How can a binder reach a patch of oily and aromatic side chains while also satisfying the acidic groups beside it? Hydrophobic surfaces favor close packing, whereas a carboxylate that is screened from water needs hydrogen-bond donors. This site on a DUF4440 domain-containing protein from Bacteroidota presents both problems to a nanobody. All structures and binding effects described here are computed predictions, not measurements.

Target sequence: MITKNDILTLENQLYEAMKSSNLQILDKLLHNDLLFIVPSGETITKEMDLETYRNGNLKIVELIPTVEQLNIIDDLAVITLKMKLKGNYNSQPFEAQYRYIRFWKNFSDGIKVVGGSGISI

Starting nanobody: EVQLLESGGGEVQPGGSLRLSCAASGFTVSNYFMSWYRQAPGKQREWVSTIFPGGSTNYAESVKGRFTISRDNAKNTLYLQMSSLRAEDTAVYYCATGFPFSAIGLLGEPGYWGQGTLVTVKP

Predicted structure:
């Protein structure tokens, strides 16, 4: 049985893995068959997502999440949040604000992201 | 200074093929997500295809199987090979680049755009 605290803990682990480009933790937290839709309309897979971190060109300096809603539906969690990001990509500074919906599902080997979508705000 | 210059547009019959090029300067294309977008008259700009730094590719459903994105790192150039063209493919095509895409936290937005190249598929 998953709880809201379980999901909030996993969200924080995800943020720390993003900030440290920790591919092992990202790989563990992301389901192999996840699908995510970005503002361009593009569907992103797990391997495309991991490529973002693998080449070392991305550096996140600041990541500030604000959780909006979190619902537990049996073995599935649905969370919405806002995220403010600052960092560097190929030595170019960026700042962005996004709003996400993300789905976590409980599996025998852990709770994993199975999908979501995001928009720029 | 980052610059993107598209070329290769023109008029073509239905079922025809064209290859678009995007010459980049001021950065190395293999280090960035590189994308093609298109905008038909009176319509919103729509995403067409992306090539990732690691070489993975992604396509809008409407062009999958007909268009191929690629790059030549020695020439610092992005390509879009278009085949089986249809009237609905008529648009100004733009190459673009920006910040990284991420399904879990980072959403790429193109920050740099070319001027566009017109593709017309005759009725």
């Amino acid at each position: 049985m998953i709880t809201k605290n379980d999901i909030l803990t996993l969200e924080n682990q995800l943020y720390e893995a993003m900030k440290s480009s920790n591919l092992q933790i990202l790989d563990k937290l992301l389901h192999n068959d996840l699908l995510f839709i970005v503002p361009s309309g593009e569907t992103i897979t797990k391997e495309m997502d991991l490529e973002t971190y693998r080449n070392g060109n991305l550096k996140i300096v600041e990541l500030i999440p604000t959780v909006e809603q979190l619902n537990i539906i049996d073995d599935l969690a649905v969370i919405t949040l806002k995220m403010k990001l600052k960092g560097n990509y190929n030595s170019q500074p960026f700042e962005a604000q996004y709003r996400y919906i993300r789905f976590w599902k409980n599996f025998s080997d852990g709770i994993k992201v199975v999908g979501g979508s995001g928009i720029s705000i | 200074e980052v610059q993107l210059l598209e070329s290769g547009g023109g008029e073509v019959q239905p079922g025809g093929s064209l290859r678009l090029s995007c010459a980049a300067s001021g950065f190395t294309v293999s280090n960035y997500f590189m994308s093609w977008y298109r905008q038909a008259p009176g319509k919103q700009r729509e995403w067409v295809s992306t090539i990732f730094p690691g070489g993975s590719t992604n396509y809008a459903e409407s062009v999958k199987g007909r268009f191929t994105i690629s790059r030549d790192n020695a020439k610092n150039t992005l390509y879009l090979q278009m085949s089986s063209l249809r009237a609905e493919d008529t648009a100004v095509y733009y190459c673009a680049t920006g910040f990284p895409f991420s399904a879990i936290g980072l959403l790429g937005e193109p920050g740099y755009w070319g001027q566009g190249t017109l593709v017309t598929v005759k009725p």

Residues are numbered sequentially along each chain, not by an antibody scheme.

## Candidate 1

What happens with N31→T/G111→L, in the binder's CDR1 and CDR3 loops? The modelled interface improves on the start, and both substitutions are kept. T31 retains the backbone hydrogen bonds to the target's Y89 and N90 and adds a side-chain bond to N90. L111, like the glycine, makes no steady contact, and binder F101 loses its packing against target E42. The extra bond may help, but the two effects cannot be separated.

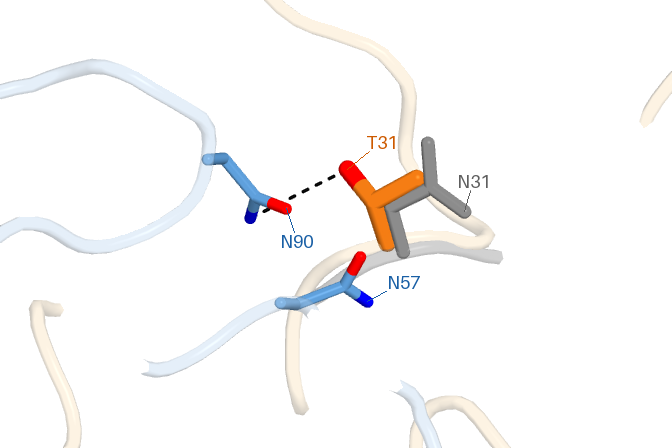
N31→T near target N57 and N90, with the old side chain gray, the new one orange and target residues blue. In every panel, a dashed line is a polar contact in that particular model; the description keeps to bonds found in a majority of the models.

## Candidate 2

How does T31→S/L107→Y compare with the best design so far? The modelled interface deteriorates. In CDR3, L107 only brushes target V38 and P39, whereas tyrosine packs against P39, Y98 and S120 and makes a backbone hydrogen bond to Y98. S31, however, loses the side-chain bond to target N90. That loss or the ring's bulk may outweigh the added contacts.

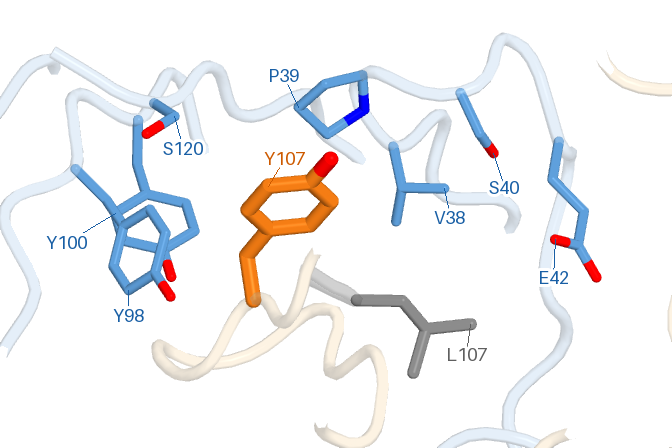
L107→Y beside target V38, P39, Y98 and S120.

## Candidate 3

What does T50→N/G105→L do? The modelled interface deteriorates sharply, and no reliable pose emerges. T50 in CDR2 ordinarily hydrogen-bonds to target E42, while G105 in CDR3 has no steady contact. Asparagine may disturb that bond, or leucine may crowd a turn that suits glycine.

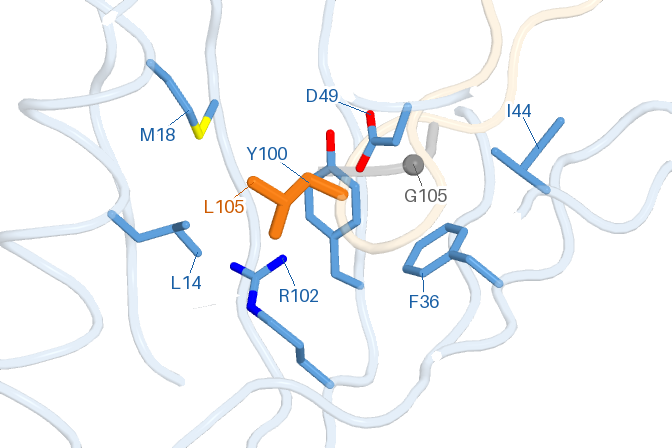
G105→L laid onto the earlier pose, among target M18, F36, D49 and Y100.

## Candidate 4

What about T31→N/A103→S? The modelled interface improves, and both are carried forward. In CDR3, A103 only grazes target Y100, but serine packs against F36 and hydrogen-bonds to D49 through both backbone and side chain. A small hydroxyl is a plausible partner for that carboxylate. The restored N31 may contribute too, exchanging the side-chain bond to target N90 for a backbone bond to N57.

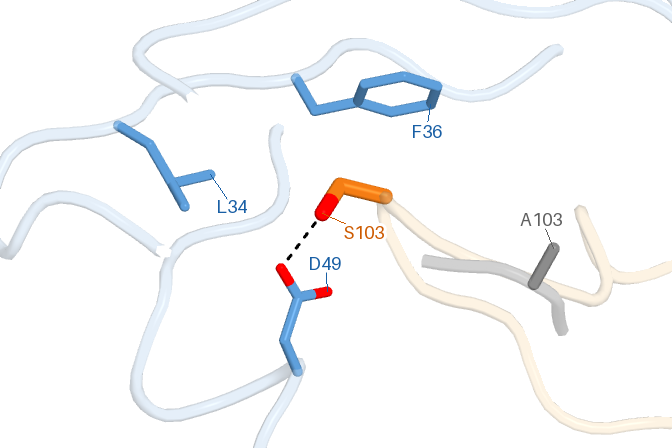
A103→S near target F36 and D49, with the old binder laid onto the new pose.

## Candidate 5

How does G98→I in CDR3 fare? It improves the modelled interface and is kept. Both residues merely skim target Y89, so direct contact does not explain the gain. Elsewhere, binder S102 gains packing and a hydrogen bond with target Y53, and binder F33 a backbone bond to Y89, while binder I104 leaves target L26 and L30. Isoleucine may act by restricting the loop's shape.

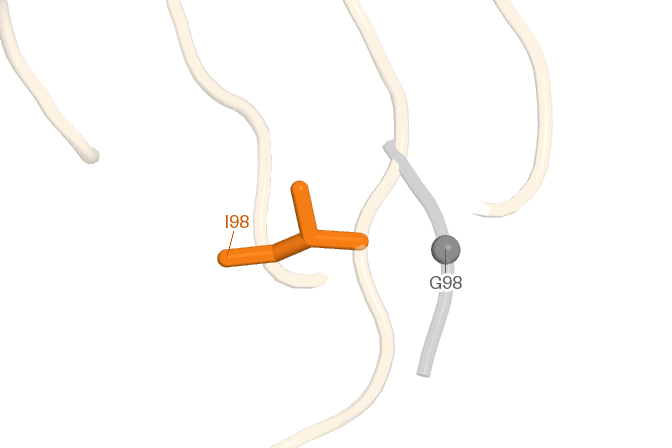
G98→I, with no target residue close enough to draw.

## Candidate 6

What follows from I98→M/E109→W, both in CDR3? This pair makes the modelled interface deteriorate. E109 hydrogen-bonds to the target's Y98 and S120, while tryptophan keeps only the packing against Y98. Methionine still hardly reaches target Y89, and binder F33 loses its backbone bond there. A carboxylate probably suits the two hydroxyls better, though either substitution could be responsible.

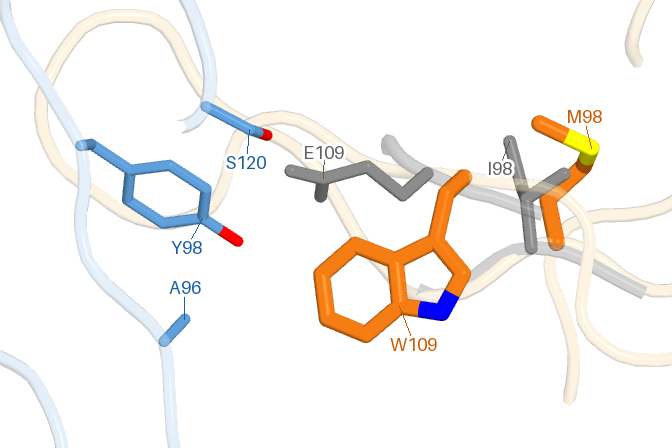
I98→M/E109→W with target A96, Y98 and S120.

## Candidate 7

And S102→M in CDR3? The modelled interface deteriorates greatly. Serine packs against target T52 and Y53 and hydrogen-bonds to Y53, whereas methionine makes only glancing contact with M18, F36, D49 and Y53. Binder F33, S56 and E109 also lose hydrogen bonds, suggesting that the long, nonpolar side chain unsettles the wider fit.

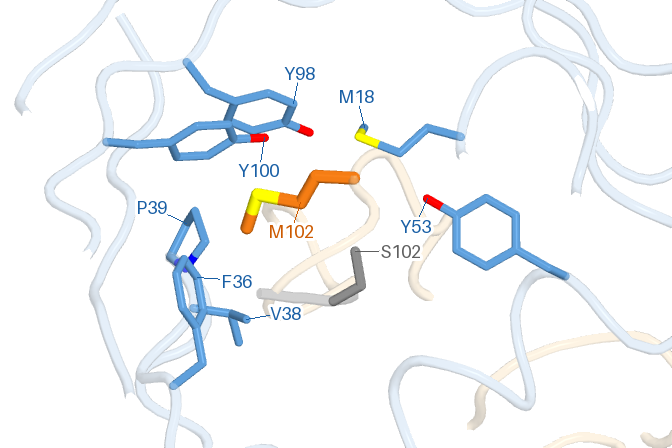
S102→M near target M18, F36 and Y53, with the old binder laid onto the new pose.

## Candidate 8

What is the effect of N58→R/E109→Y? The modelled interface deteriorates severely, leaving the binder without a dependable placement. N58 in CDR2 otherwise hydrogen-bonds to target E42 and the T43 backbone, and rests against M48. Arginine complements E42 in charge but may be too long, while tyrosine removes the carboxylate that pairs with target Y98 and S120.

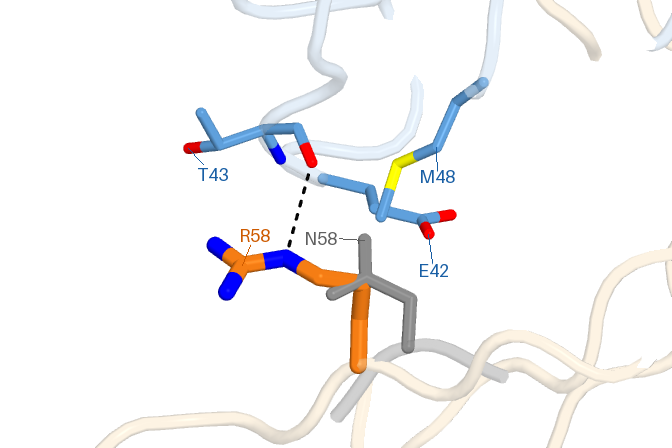
N58→R with target E42, T43 and M48.

## Candidate 9

Where does Y32→G/N58→L lead? It brings a large deterioration in the modelled interface. Leucine still meets target M48, but its side chain cannot hydrogen-bond to E42 or T43. In CDR1, glycine removes the ring that lies against target Y89 and N90, and binder N31 loses its backbone bond to N90. Both losses plausibly matter.

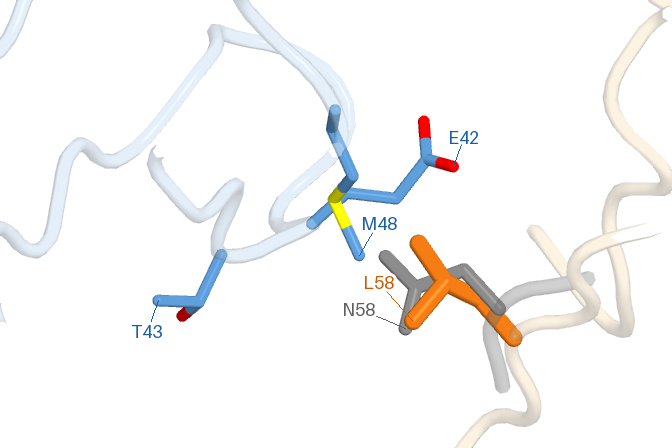
N58→L beside target E42, T43 and M48.

## Candidate 10

How does the design respond to F33→M/S102→R? Its modelled interface deteriorates steeply, with no trustworthy pose. The substitutions put at risk the backbone bond from F33 in CDR1 to target Y89 and the serine's bond to target Y53. Poor tolerance of long side chains at 102 would fit candidate 7, although M33 may share the blame.

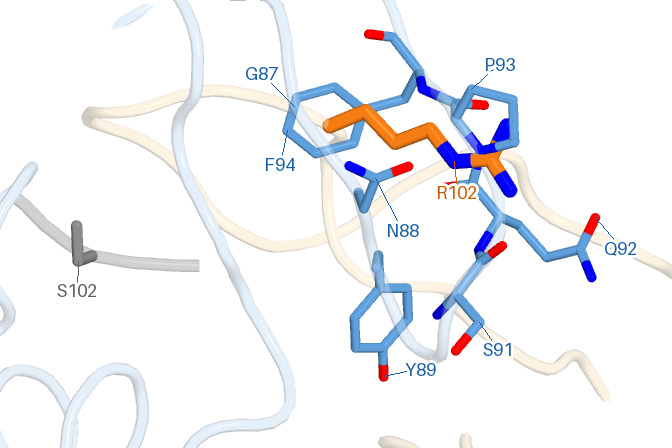
S102→R laid onto the earlier pose, with target Y89, Q92 and F94.

## Candidate 11

What does F52→L in CDR2 bring? The modelled interface improves, making this the best design so far. Leucine packs against target M48 and E51, just as phenylalanine does. The gains lie elsewhere: binder G54 forms a backbone bond to E51, binder F101 reaches M48, and binder I104 meets target R102. A smaller hydrophobic side chain may let the loops settle closer.

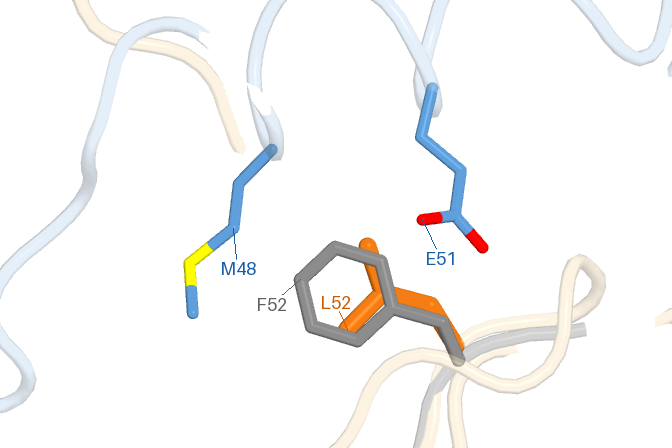
F52→L against target M48 and E51.

## Candidate 12

What comes of G54→R/S103→D? The modelled interface deteriorates markedly, and the pose becomes uncertain. G54 in CDR2 normally offers a backbone bond to target E51, and S103 hydrogen-bonds to target D49. Aspartate would replace a donor with a negative charge beside that acid, a likely cause, though it is not tested alone.

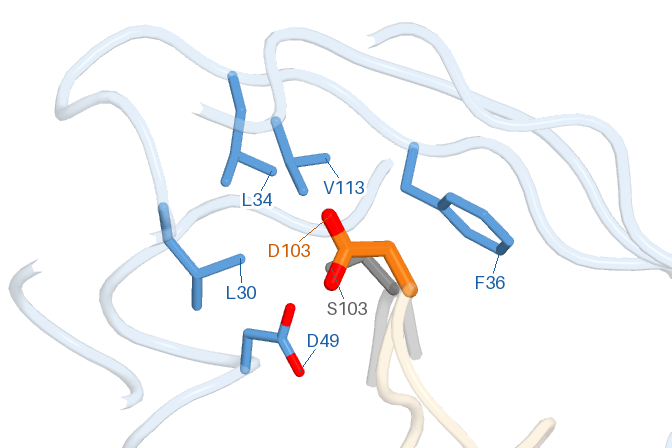
S103→D near target L34, F36 and D49.

## Candidate 13

How does N31→S/G105→I turn out? The modelled interface deteriorates heavily. Isoleucine packs against target M18 and L85 but gives up the backbone bond that glycine now makes to Y100. S31 keeps the backbone bond to target N57 and loses the one to N90. Binder W47 and T50 also lose their bonds to target E42, hinting that bulk at 105 shifts the whole nanobody.

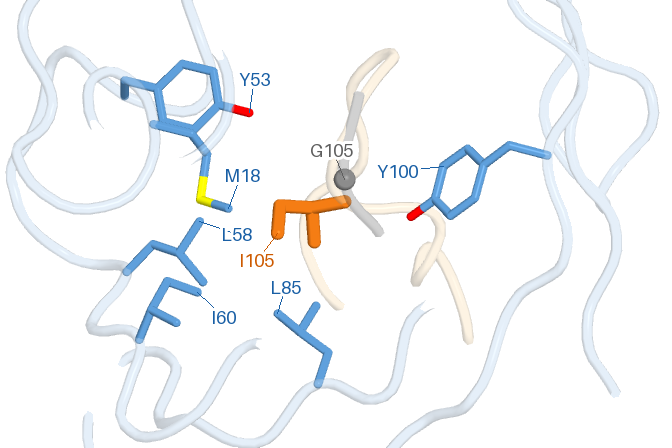
G105→I among target M18, L85 and Y100.

## Candidate 14

What happens in CDR2 with P53→H/G54→R? The modelled interface improves, and both substitutions stay. Proline scarcely contacts target E51 and N55, whereas histidine packs against N55 and hydrogen-bonds to Y89. Arginine retains the backbone bond to target E51 and packs against both E51 and the target's own R54. These gains appear to outweigh the closeness of two positive charges and a lost bond from binder S56 to E51. This also points toward D103 as the problem in candidate 12.

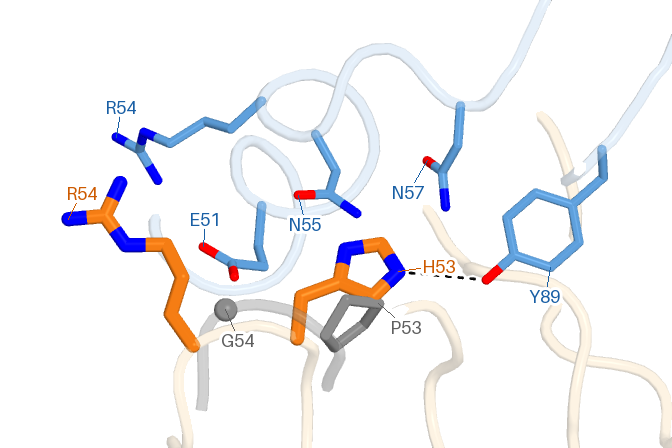
P53→H/G54→R with target E51, R54, N55 and Y89.

## Candidate 15

What about F101→W/S103→A in CDR3? Here the modelled interface deteriorates. Tryptophan keeps phenylalanine's contacts, adding packing against target V38 and a hydrogen bond to E42, but the binder's framework residue W47 loses its own bond to E42. Alanine drops the side-chain bond to target D49. Competition for one acid, a missing donor at the other, or both could explain the result.

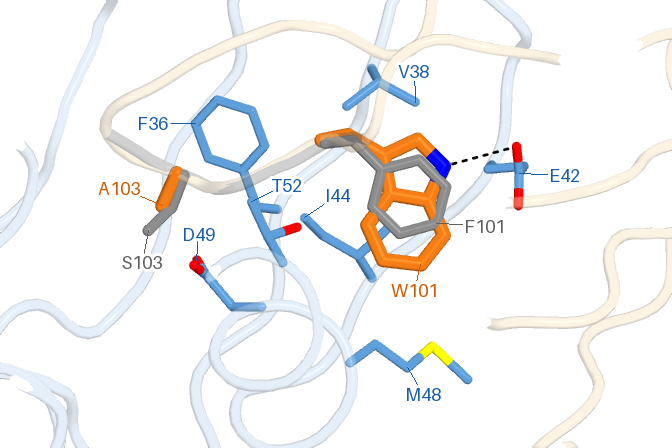
F101→W/S103→A near target F36, V38, E42 and D49.

## Candidate 16

What does I104→E in CDR3 do? The modelled interface holds about level, and isoleucine stays. Glutamate preserves the packing against target L14, M18 and Y53, reaches L26 and hydrogen-bonds to Y53. Its charge also sits close to target D49, so repulsion may cancel those gains.

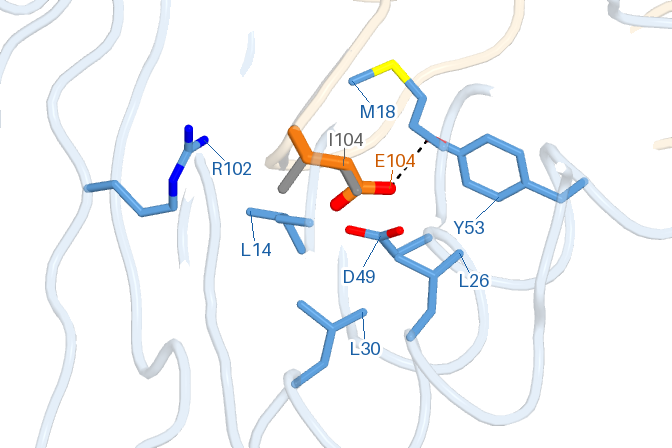
I104→E among target L14, M18, L26, D49 and Y53.

## Candidate 17

How does F101→N compare? The modelled interface deteriorates substantially. Phenylalanine lies against target E42, I44 and M48 and makes a backbone bond to T52, while asparagine holds no lasting contact. Neighboring binder S102 also loses its hold on target Y53, suggesting that the ring anchors this stretch of CDR3.

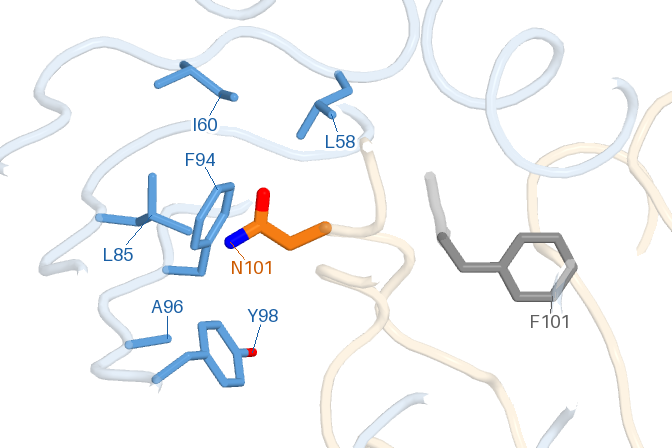
F101→N with target L58, L85, F94 and Y98, the old binder laid onto the new pose.

## The resulting design

Which design ranks highest? Candidate 14 does, with a confidently predicted interface that is greatly improved over the start. It carries F52→L/P53→H/G54→R/G98→I/A103→S/G111→L.

Its sequence: EVQLLESGGGEVQPGGSLRLSCAASGFTVSNYFMSWYRQAPGKQREWVSTILHRGSTNYAESVKGRFTISRDNAKNTLYLQMSSLRAEDTAVYYCATIFPFSSIGLLGEPLYWGQGTLVTVKP

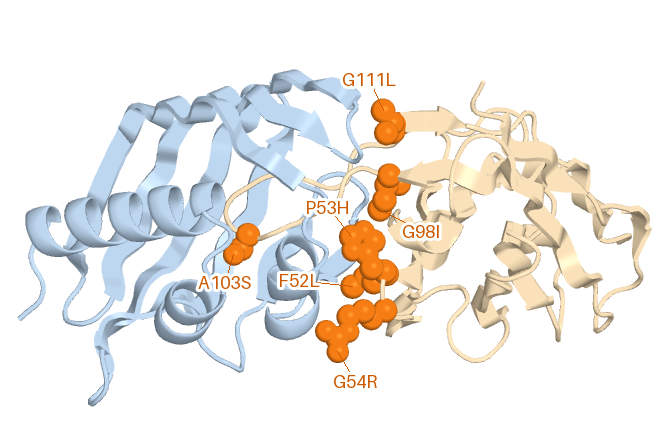
The final complex, with the target pale blue, the binder pale orange and side chains that differ from the start as orange spheres.

What does this target want from a binder? The predictions favor a CDR3 that combines hydrophobic packing with small hydrogen-bond donors. Binder F101 covers target I44 and M48, while serines at 102 and 103 pair with target Y53 and D49. Binder I104, L106 and L107 meet the nonpolar and aromatic surface, although 104 also tolerates glutamate. Glycine is favored at 105, isoleucine at 98, and glutamate at 109 for the target's Y98 and S120.

Around that loop, the models favor binder W47, T50 and N58 as hydrogen-bond partners for target E42, and binder N31 and Y32 against target Y89 and N90. In CDR2, they favor leucine at 52 against target M48, followed by histidine and arginine reaching N55 and E51.

The predictions argue most directly against a small polar residue at binder position 101 or a long one at 102. With less certainty, because those substitutions come in pairs, they also disfavor an acid at 103, bulk at 105, and giving up the hydrogen bonds at 58 or 109 for a larger or oilier side chain.